Mutating a nanobody against ribosomal protein bS16

The target is small ribosomal subunit protein bS16 from a Chlamydiia bacterium: MLKIRFRQQGSRNKKTYRLVATDSRSPRDGKYLENLGWYLPQSSEEKNAELNEERLCYWIEQGAVLTEKAKPLVKRYAPKAYKVLREKAAGVKKTK

The starting nanobody, numbered sequentially rather than by an antibody scheme, is: EVQLVESGGGLVQAGGSLRLSCVASGITVSSDAMAWYRQPPGNERDWVATIWRGGTLYADSVKGRFTVSRDNAKNTLYLQMNSLEPEDTATYYCWDYRNRIWGQGTLVTVSS

All structures and effects described here are computed predictions, not experimental measurements.

1. R98P, in the nanobody's CDR3, computes as positive for binding against the starting design. R98 forms a backbone-to-backbone hydrogen bond with target Q62, whereas P98 rests against that glutamine. Proline has no amide hydrogen to donate, but its ring offers a compact nonpolar surface and restricts the backbone. A stiffer loop sitting snugly on target Q62 may be worth more than the lost bond. This candidate becomes the template, the best design so far and the base for further mutations.

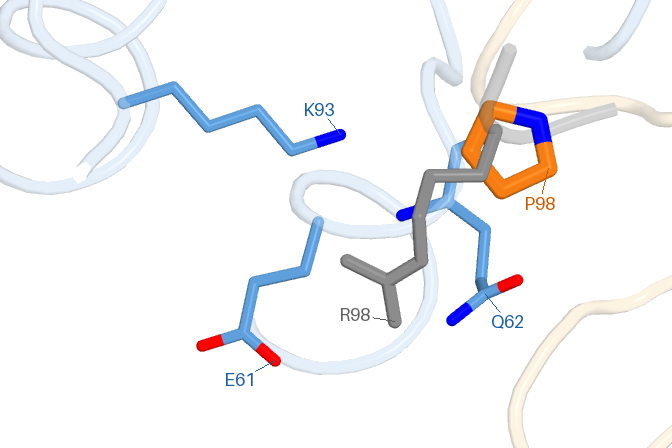
R98P beside target E61, Q62 and K93, with the old side chain gray, the new one orange and target residues blue. Each close-up shows one of several predicted models, with close polar atoms joined by dashes; the text follows the consensus of the predictions, so the two can differ.

2. With D32V, Y58R, Y97K and N99H together, predicted target engagement falls far below the template's, and no reliable bound arrangement emerges. In the template, binder D32 only grazes target Q62, binder Y58 grazes target K31, and N99 has no consistent partner. Binder Y97 does much more, lying against target M1, L2 and D23 and hydrogen bonding to D23. Trading its ring for a flexible lysine is the obvious suspect, though the mutations can't be separated here.

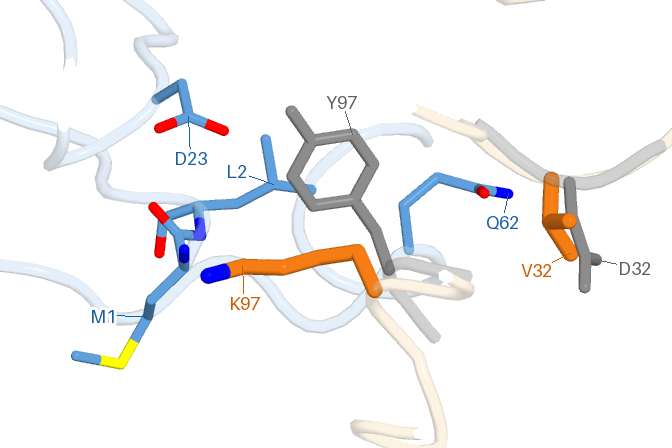
Y97K and D32V overlaid on the template's pose, with target M1, L2, D23 and Q62.

3. As far as binding the target goes, W52H in CDR2 is predicted to be very detrimental. Binder W52 covers target L33, Y58 and W59, a hydrophobic patch formed where a strand meets a helix. With histidine there, the complex can't be modelled with confidence. Histidine is aromatic too, but it is much smaller and more polar, so it probably makes a poor cover for a leucine and two large aromatic side chains.

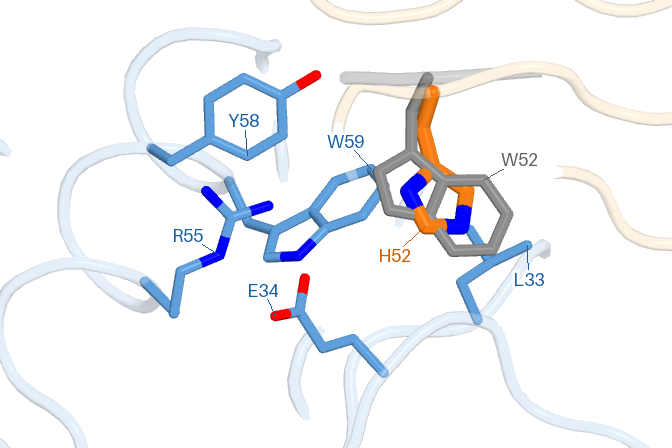
W52H overlaid on the template's pose, with target L33, R55, Y58 and W59.

4. Modelled engagement by the W52L, R53Y, L57E and Y97R variant wanes sharply, leaving no trustworthy pose. All of these positions touch the target in the template. Besides the aromatic contacts of binder W52 and Y97, the backbone of R53 hydrogen bonds to target Y58, and L57 lies along target K31, Y32 and L33. Glutamate near that lysine and arginine near target D23 look sensible on charge alone, but any such benefit may be swamped by giving up so much nonpolar contact.

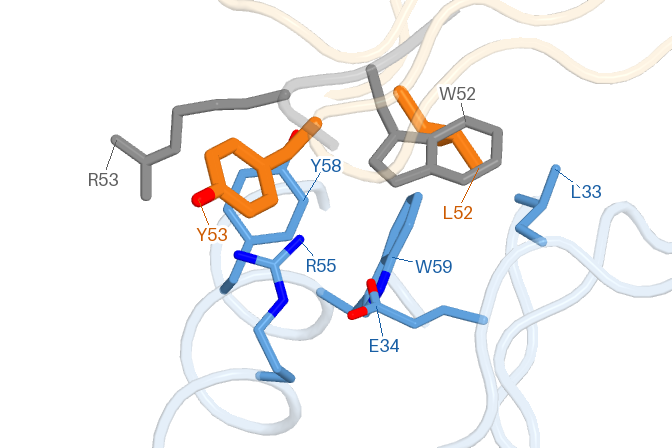
R53Y and W52L overlaid on the template's pose, with target L33, R55, Y58 and W59.

5. For T50Y, Y97G, P98V and N99W, the predicted affinity points steeply down, and the binder has no dependable placement. Glycine removes the whole side chain that meets target M1, L2 and D23, while valine replaces the proline next to target Q62. In CDR2, the small T50 already touches target L33, so a tyrosine might crowd it. Any of these could contribute, as could the added bulk at binder position 99.

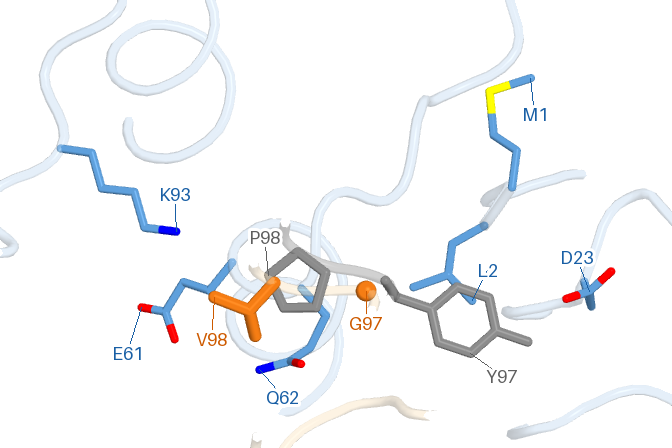
Y97G and P98V overlaid on the template's pose, with target L2, D23, E61 and Q62.

6. The combination of D32S, T50F, W52V and P98W computes as strongly negative for binding. Binder Y97 is intact this time, yet no convincing complex forms. The mutations shrink the tryptophan over target L33, Y58 and W59 and add large rings where T50 meets target L33 and P98 meets target Q62. D32 has little contact to lose. Aromatic bulk apparently can't just be moved around the interface, although no single mutation can be blamed.

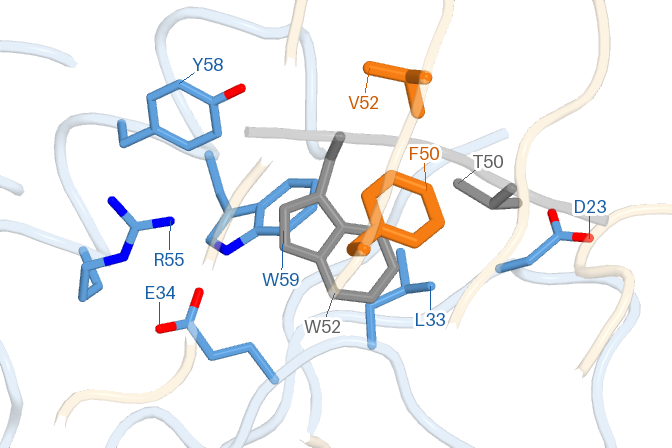
W52V and T50F with target D23, L33, Y58 and W59.

7. Under L57F, Y58F, Y97N and R100Y, expected engagement is greatly reduced relative to the template, and the pose becomes uncertain. Asparagine can hydrogen bond, but it lacks the reach and flat face that binder Y97 presents to target D23 and L2. The candidate also replaces R100, which bonds to the backbone of target G63, and puts phenylalanines at both CDR2 positions near target K31. The CDR3 losses seem a plausible cause, but they aren't isolated.

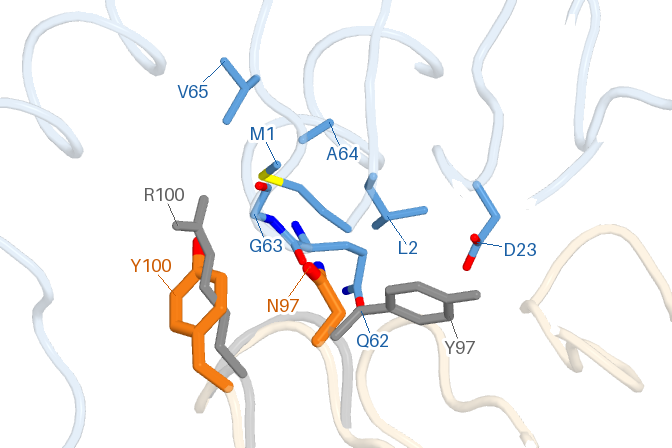
Y97N and R100Y overlaid on the template's pose, with target L2, D23, Q62 and G63.

8. Taken together, T50S, L57F, Y58F and N99V are predicted to be highly detrimental to binding, with no credible docked structure. That is a big effect for mostly conservative mutations. Serine drops a methyl group from binder T50, beside target L33, and phenylalanine is broader and stiffer than the L57 lying on target K31, Y32 and L33. Binder Y58 and N99 contribute little direct contact. The fit around target L33 may be sensitive to shape, but the contacts don't settle it.

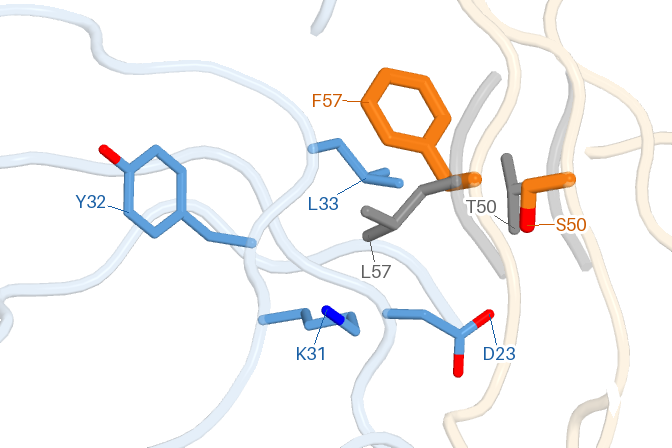
L57F and T50S overlaid on the template's pose, with target K31, Y32 and L33.

9. With Y97H alone, modelled engagement drops heavily and the bound position is no longer well defined. This isolates a residue that several earlier candidates change in company. Histidine keeps a ring and can donate a hydrogen bond, but it is shorter than tyrosine. It probably can't reach the carboxylate of target D23 while also staying against target M1 and L2.

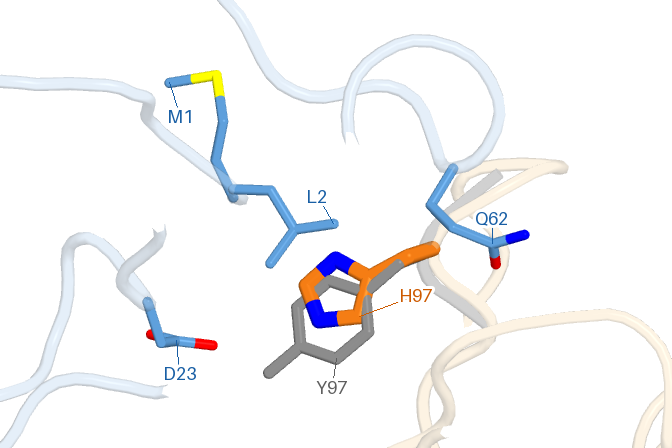
Y97H overlaid on the template's pose, with target M1, L2, D23 and Q62.

10. The affinity prediction for R53W, Y58W, P98H and R100H is far down, with no reliable complex to inspect. In the template, binder R53 and R100 hydrogen bond to target Y58 and G63 respectively, P98 leans on target Q62, and binder Y58 just brushes target K31. The R53 bond uses its backbone, so it could in principle survive a mutation. Bulky rings may shift the loops out of register, but which one matters is unresolved.

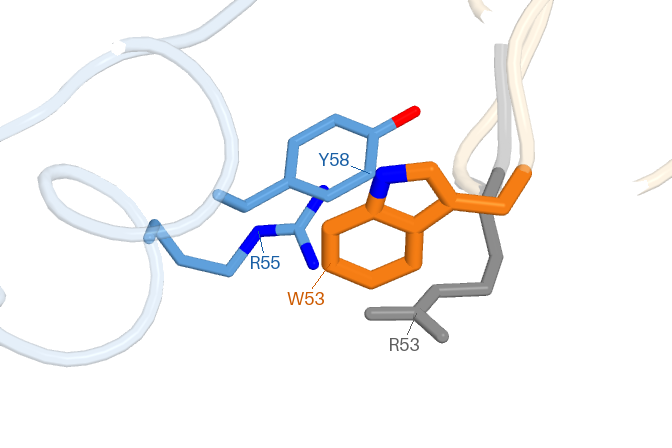
R53W overlaid on the template's pose, with target R55 and Y58.

11. Against the template, D32G, Y58P, P98Y and R100W compute as very negative for binding, and the binder finds no clear pose. Binder D32 and Y58 hardly meet the target, but glycine loosens a backbone and proline can disrupt a strand, so they could act through the nanobody's own shape. Meanwhile, large aromatics replace the proline at target Q62 and the arginine that bonds to target G63. Either kind of change could account for the loss.

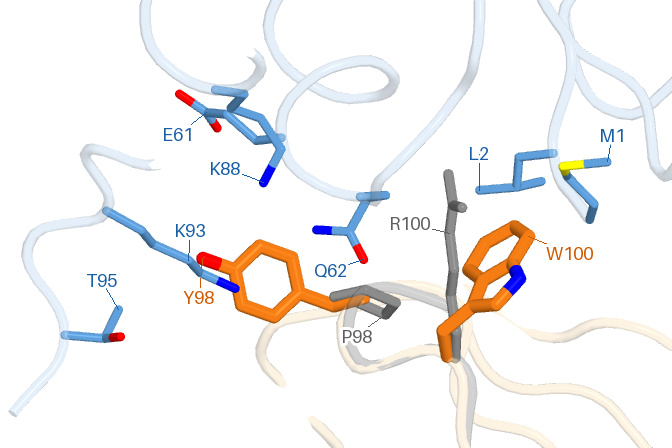
P98Y and R100W overlaid on the template's pose, with target M1, L2, E61 and Q62.

12. The effect of S31D, in CDR1, is a large reduction in predicted engagement. Binder S31 makes only glancing contact with target Q62, yet the aspartate variant can't be placed confidently. The contacts don't explain this. A second negative charge next to binder D32 might disturb the loop, but that is a guess.

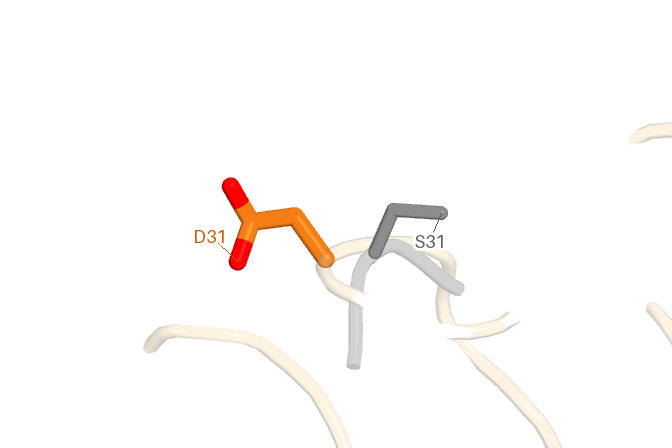
S31D, with no target residue close enough to be drawn.

13. For binding the target, the set of S31I, W52F, L57R and Y58Q is predicted to be beneficial. Where binder S31 skims target Q62, I31 makes a backbone hydrogen bond to target Y58. F52 keeps the tryptophan's contacts with target L33, Y58 and W59, so a smaller hydrophobic ring appears sufficient. R57 gives up target Y32 but stays against K31 and L33 and adds a hydrogen bond to the L33 backbone. That suits arginine, which has a nonpolar stem and a hydrogen-donating tip.

Binder Q58, like the tyrosine it replaces, scarcely reaches target K31, while framework W47 gains contact with target K31 and L33. The gain belongs to the set as a whole. All four mutations join R98P in the new template.

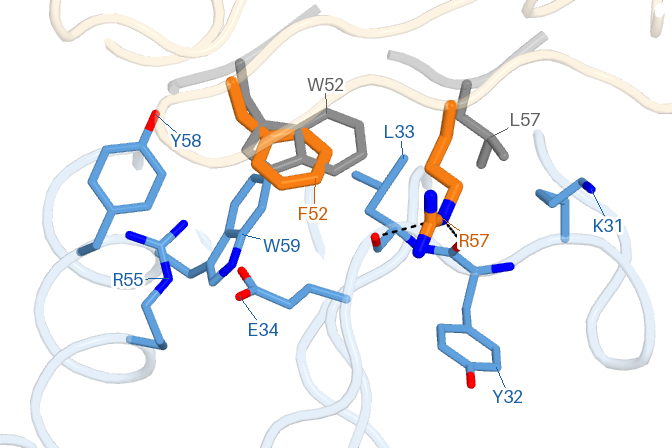
W52F and L57R with target K31, Y32, L33, Y58 and W59.

14. Computed engagement by the R53H variant falls off sharply, and no dependable pose remains. In this template, binder R53 hydrogen bonds through its backbone to target R55 and Y58 and also lies against that tyrosine. It sits close to the positive charge of target R55, so removing its own charge might look helpful. The result suggests that the long side chain's fit against target Y58, or its support of the loop, outweighs the repulsion.

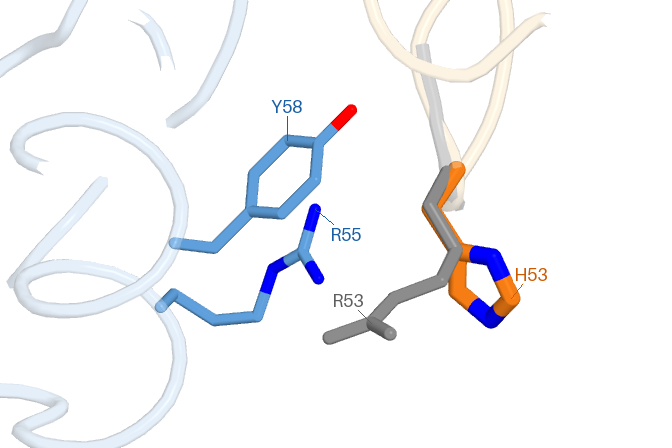
R53H overlaid on the template's pose, with target R55 and Y58.

15. Y97I sends the predicted affinity well down, with no trustworthy bound structure. Binder Y97 here contacts target L2 and D23 and still hydrogen bonds to the aspartate. Isoleucine could suit the leucine, but it has nothing to offer a carboxylate. Together with Y97H, this suggests the site needs tyrosine's particular combination of length, ring and hydroxyl.

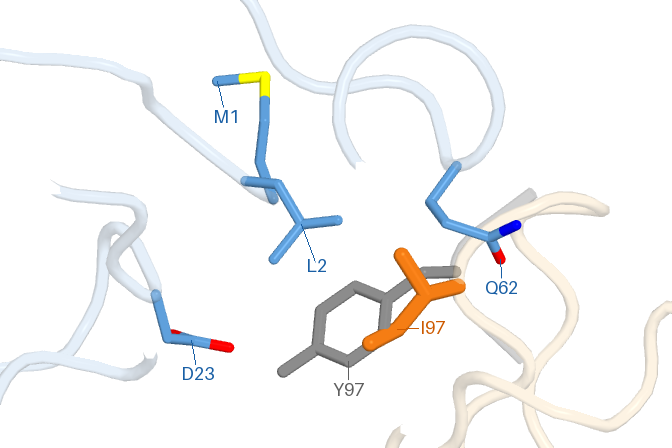
Y97I overlaid on the template's pose, with target M1, L2, D23 and Q62.

16. G54A, in CDR2, computes as strongly negative for binding. Binder G54 only brushes target R55, yet adding a methyl group leaves the complex poorly defined. So slight a contact explains little. Glycine can adopt backbone angles that are costly for other residues, so it may be needed for the turn that positions binder F52 and R53.

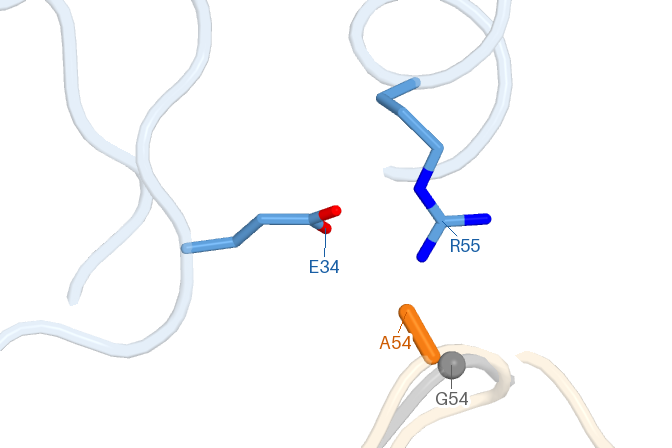
G54A overlaid on the template's pose, with target E34 and R55.

17. With F52V, expected engagement is much lower than the template's, and the binder loses any convincing placement. Valine is hydrophobic, but probably too short to span target L33, Y58 and W59 as phenylalanine does. This fits everything seen at binder position 52: tryptophan and phenylalanine hold the patch, while candidates with histidine, leucine or valine all fare badly, though leucine appears only alongside other mutations.

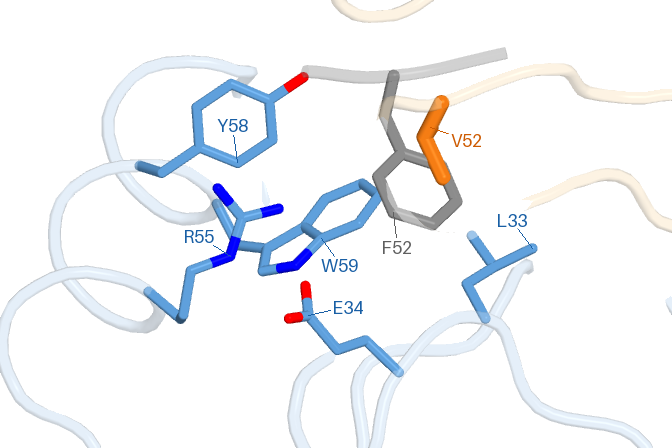
F52V with target L33, R55, Y58 and W59.

18. As for binding, Y97L is predicted to be severely detrimental, again without a credible pose. Leucine branches farther from the backbone than isoleucine does, so the trouble with Y97I is unlikely to be just its branching. Both lack the ring that lies against target L2 and the hydroxyl suited to target D23, and a purely nonpolar group is probably a poor neighbor for that charge.

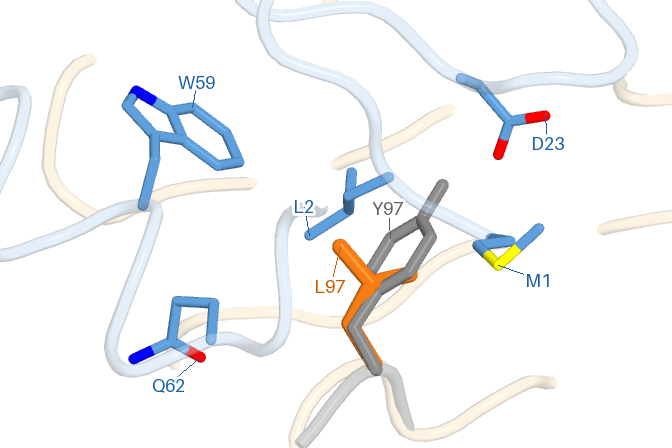
Y97L overlaid on the template's pose, with target L2, D23, W59 and Q62.

19. Modelled engagement by the I31L variant stays about the same. The backbone hydrogen bond from binder I31 to target Y58 disappears, and L31 makes only light contact with target Y58 and Q62. That bond therefore seems to add little by itself, and either of these hydrophobic side chains is tolerated. The template keeps I31.

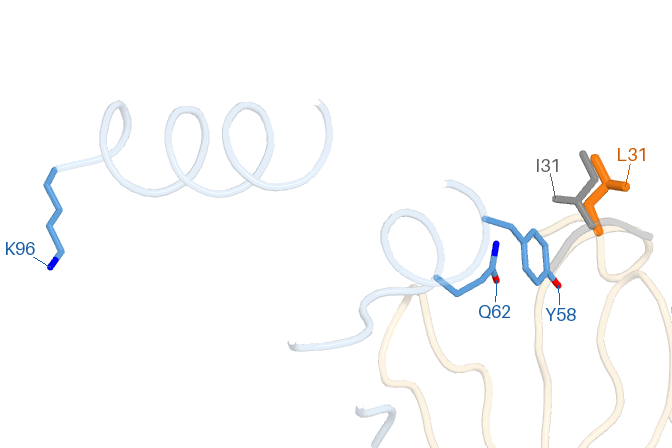
I31L with target Y58, Q62 and K96.

The best design overall is candidate 13, carrying S31I, W52F, L57R, Y58Q and R98P. It is predicted to bind far better than the starting nanobody, although its modelled interface is only moderately confident.

Its sequence is: EVQLVESGGGLVQAGGSLRLSCVASGITVSIDAMAWYRQPPGNERDWVATIFRGGTRQADSVKGRFTVSRDNAKNTLYLQMNSLEPEDTATYYCWDYPNRIWGQGTLVTVSS

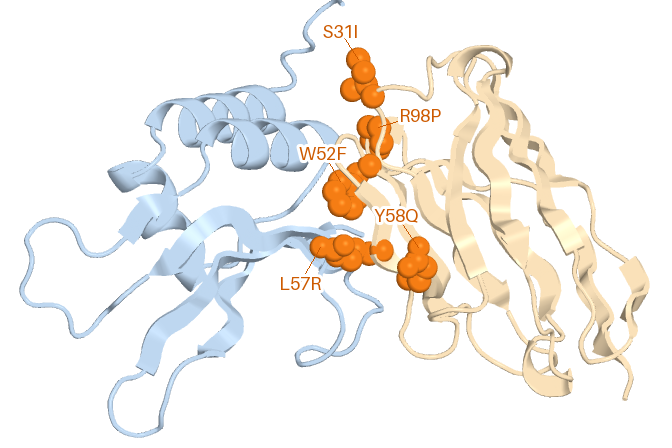
The final complex, with the target pale blue, the binder pale orange and the side chains that differ from the start as orange spheres.

For this target, the predictions favor a large hydrophobic aromatic at binder position 52, over target L33, Y58 and W59, and tyrosine at binder position 97, against target L2 and bonded to D23. In CDR2 they also favor keeping R53 on target Y58 and G54 beside it. The best design has a small T50 and a long, hydrogen-donating R57 at target L33, though neither is tested alone. At target Q62, proline is preferred to arginine at binder position 98, and binder position 31 accepts isoleucine or leucine.

Several unmutated binder residues complete the modelled interface, so their importance is inferred from contacts only. A33 meets target W59 and Q62. In the framework, Y37 hydrogen bonds to target D23, the R45 backbone bonds to target R25, W47 spreads across target D23, R25, S26, K31 and L33, and D60 forms a salt bridge with target K31.

The predictions argue against histidine or small aliphatic residues at binder positions 52 and 97, histidine at 53, alanine at 54 and aspartate at 31. They also give no support to piling bulky rings into the loops. They favor keeping both aromatic anchors and preserving the loop shapes that present them.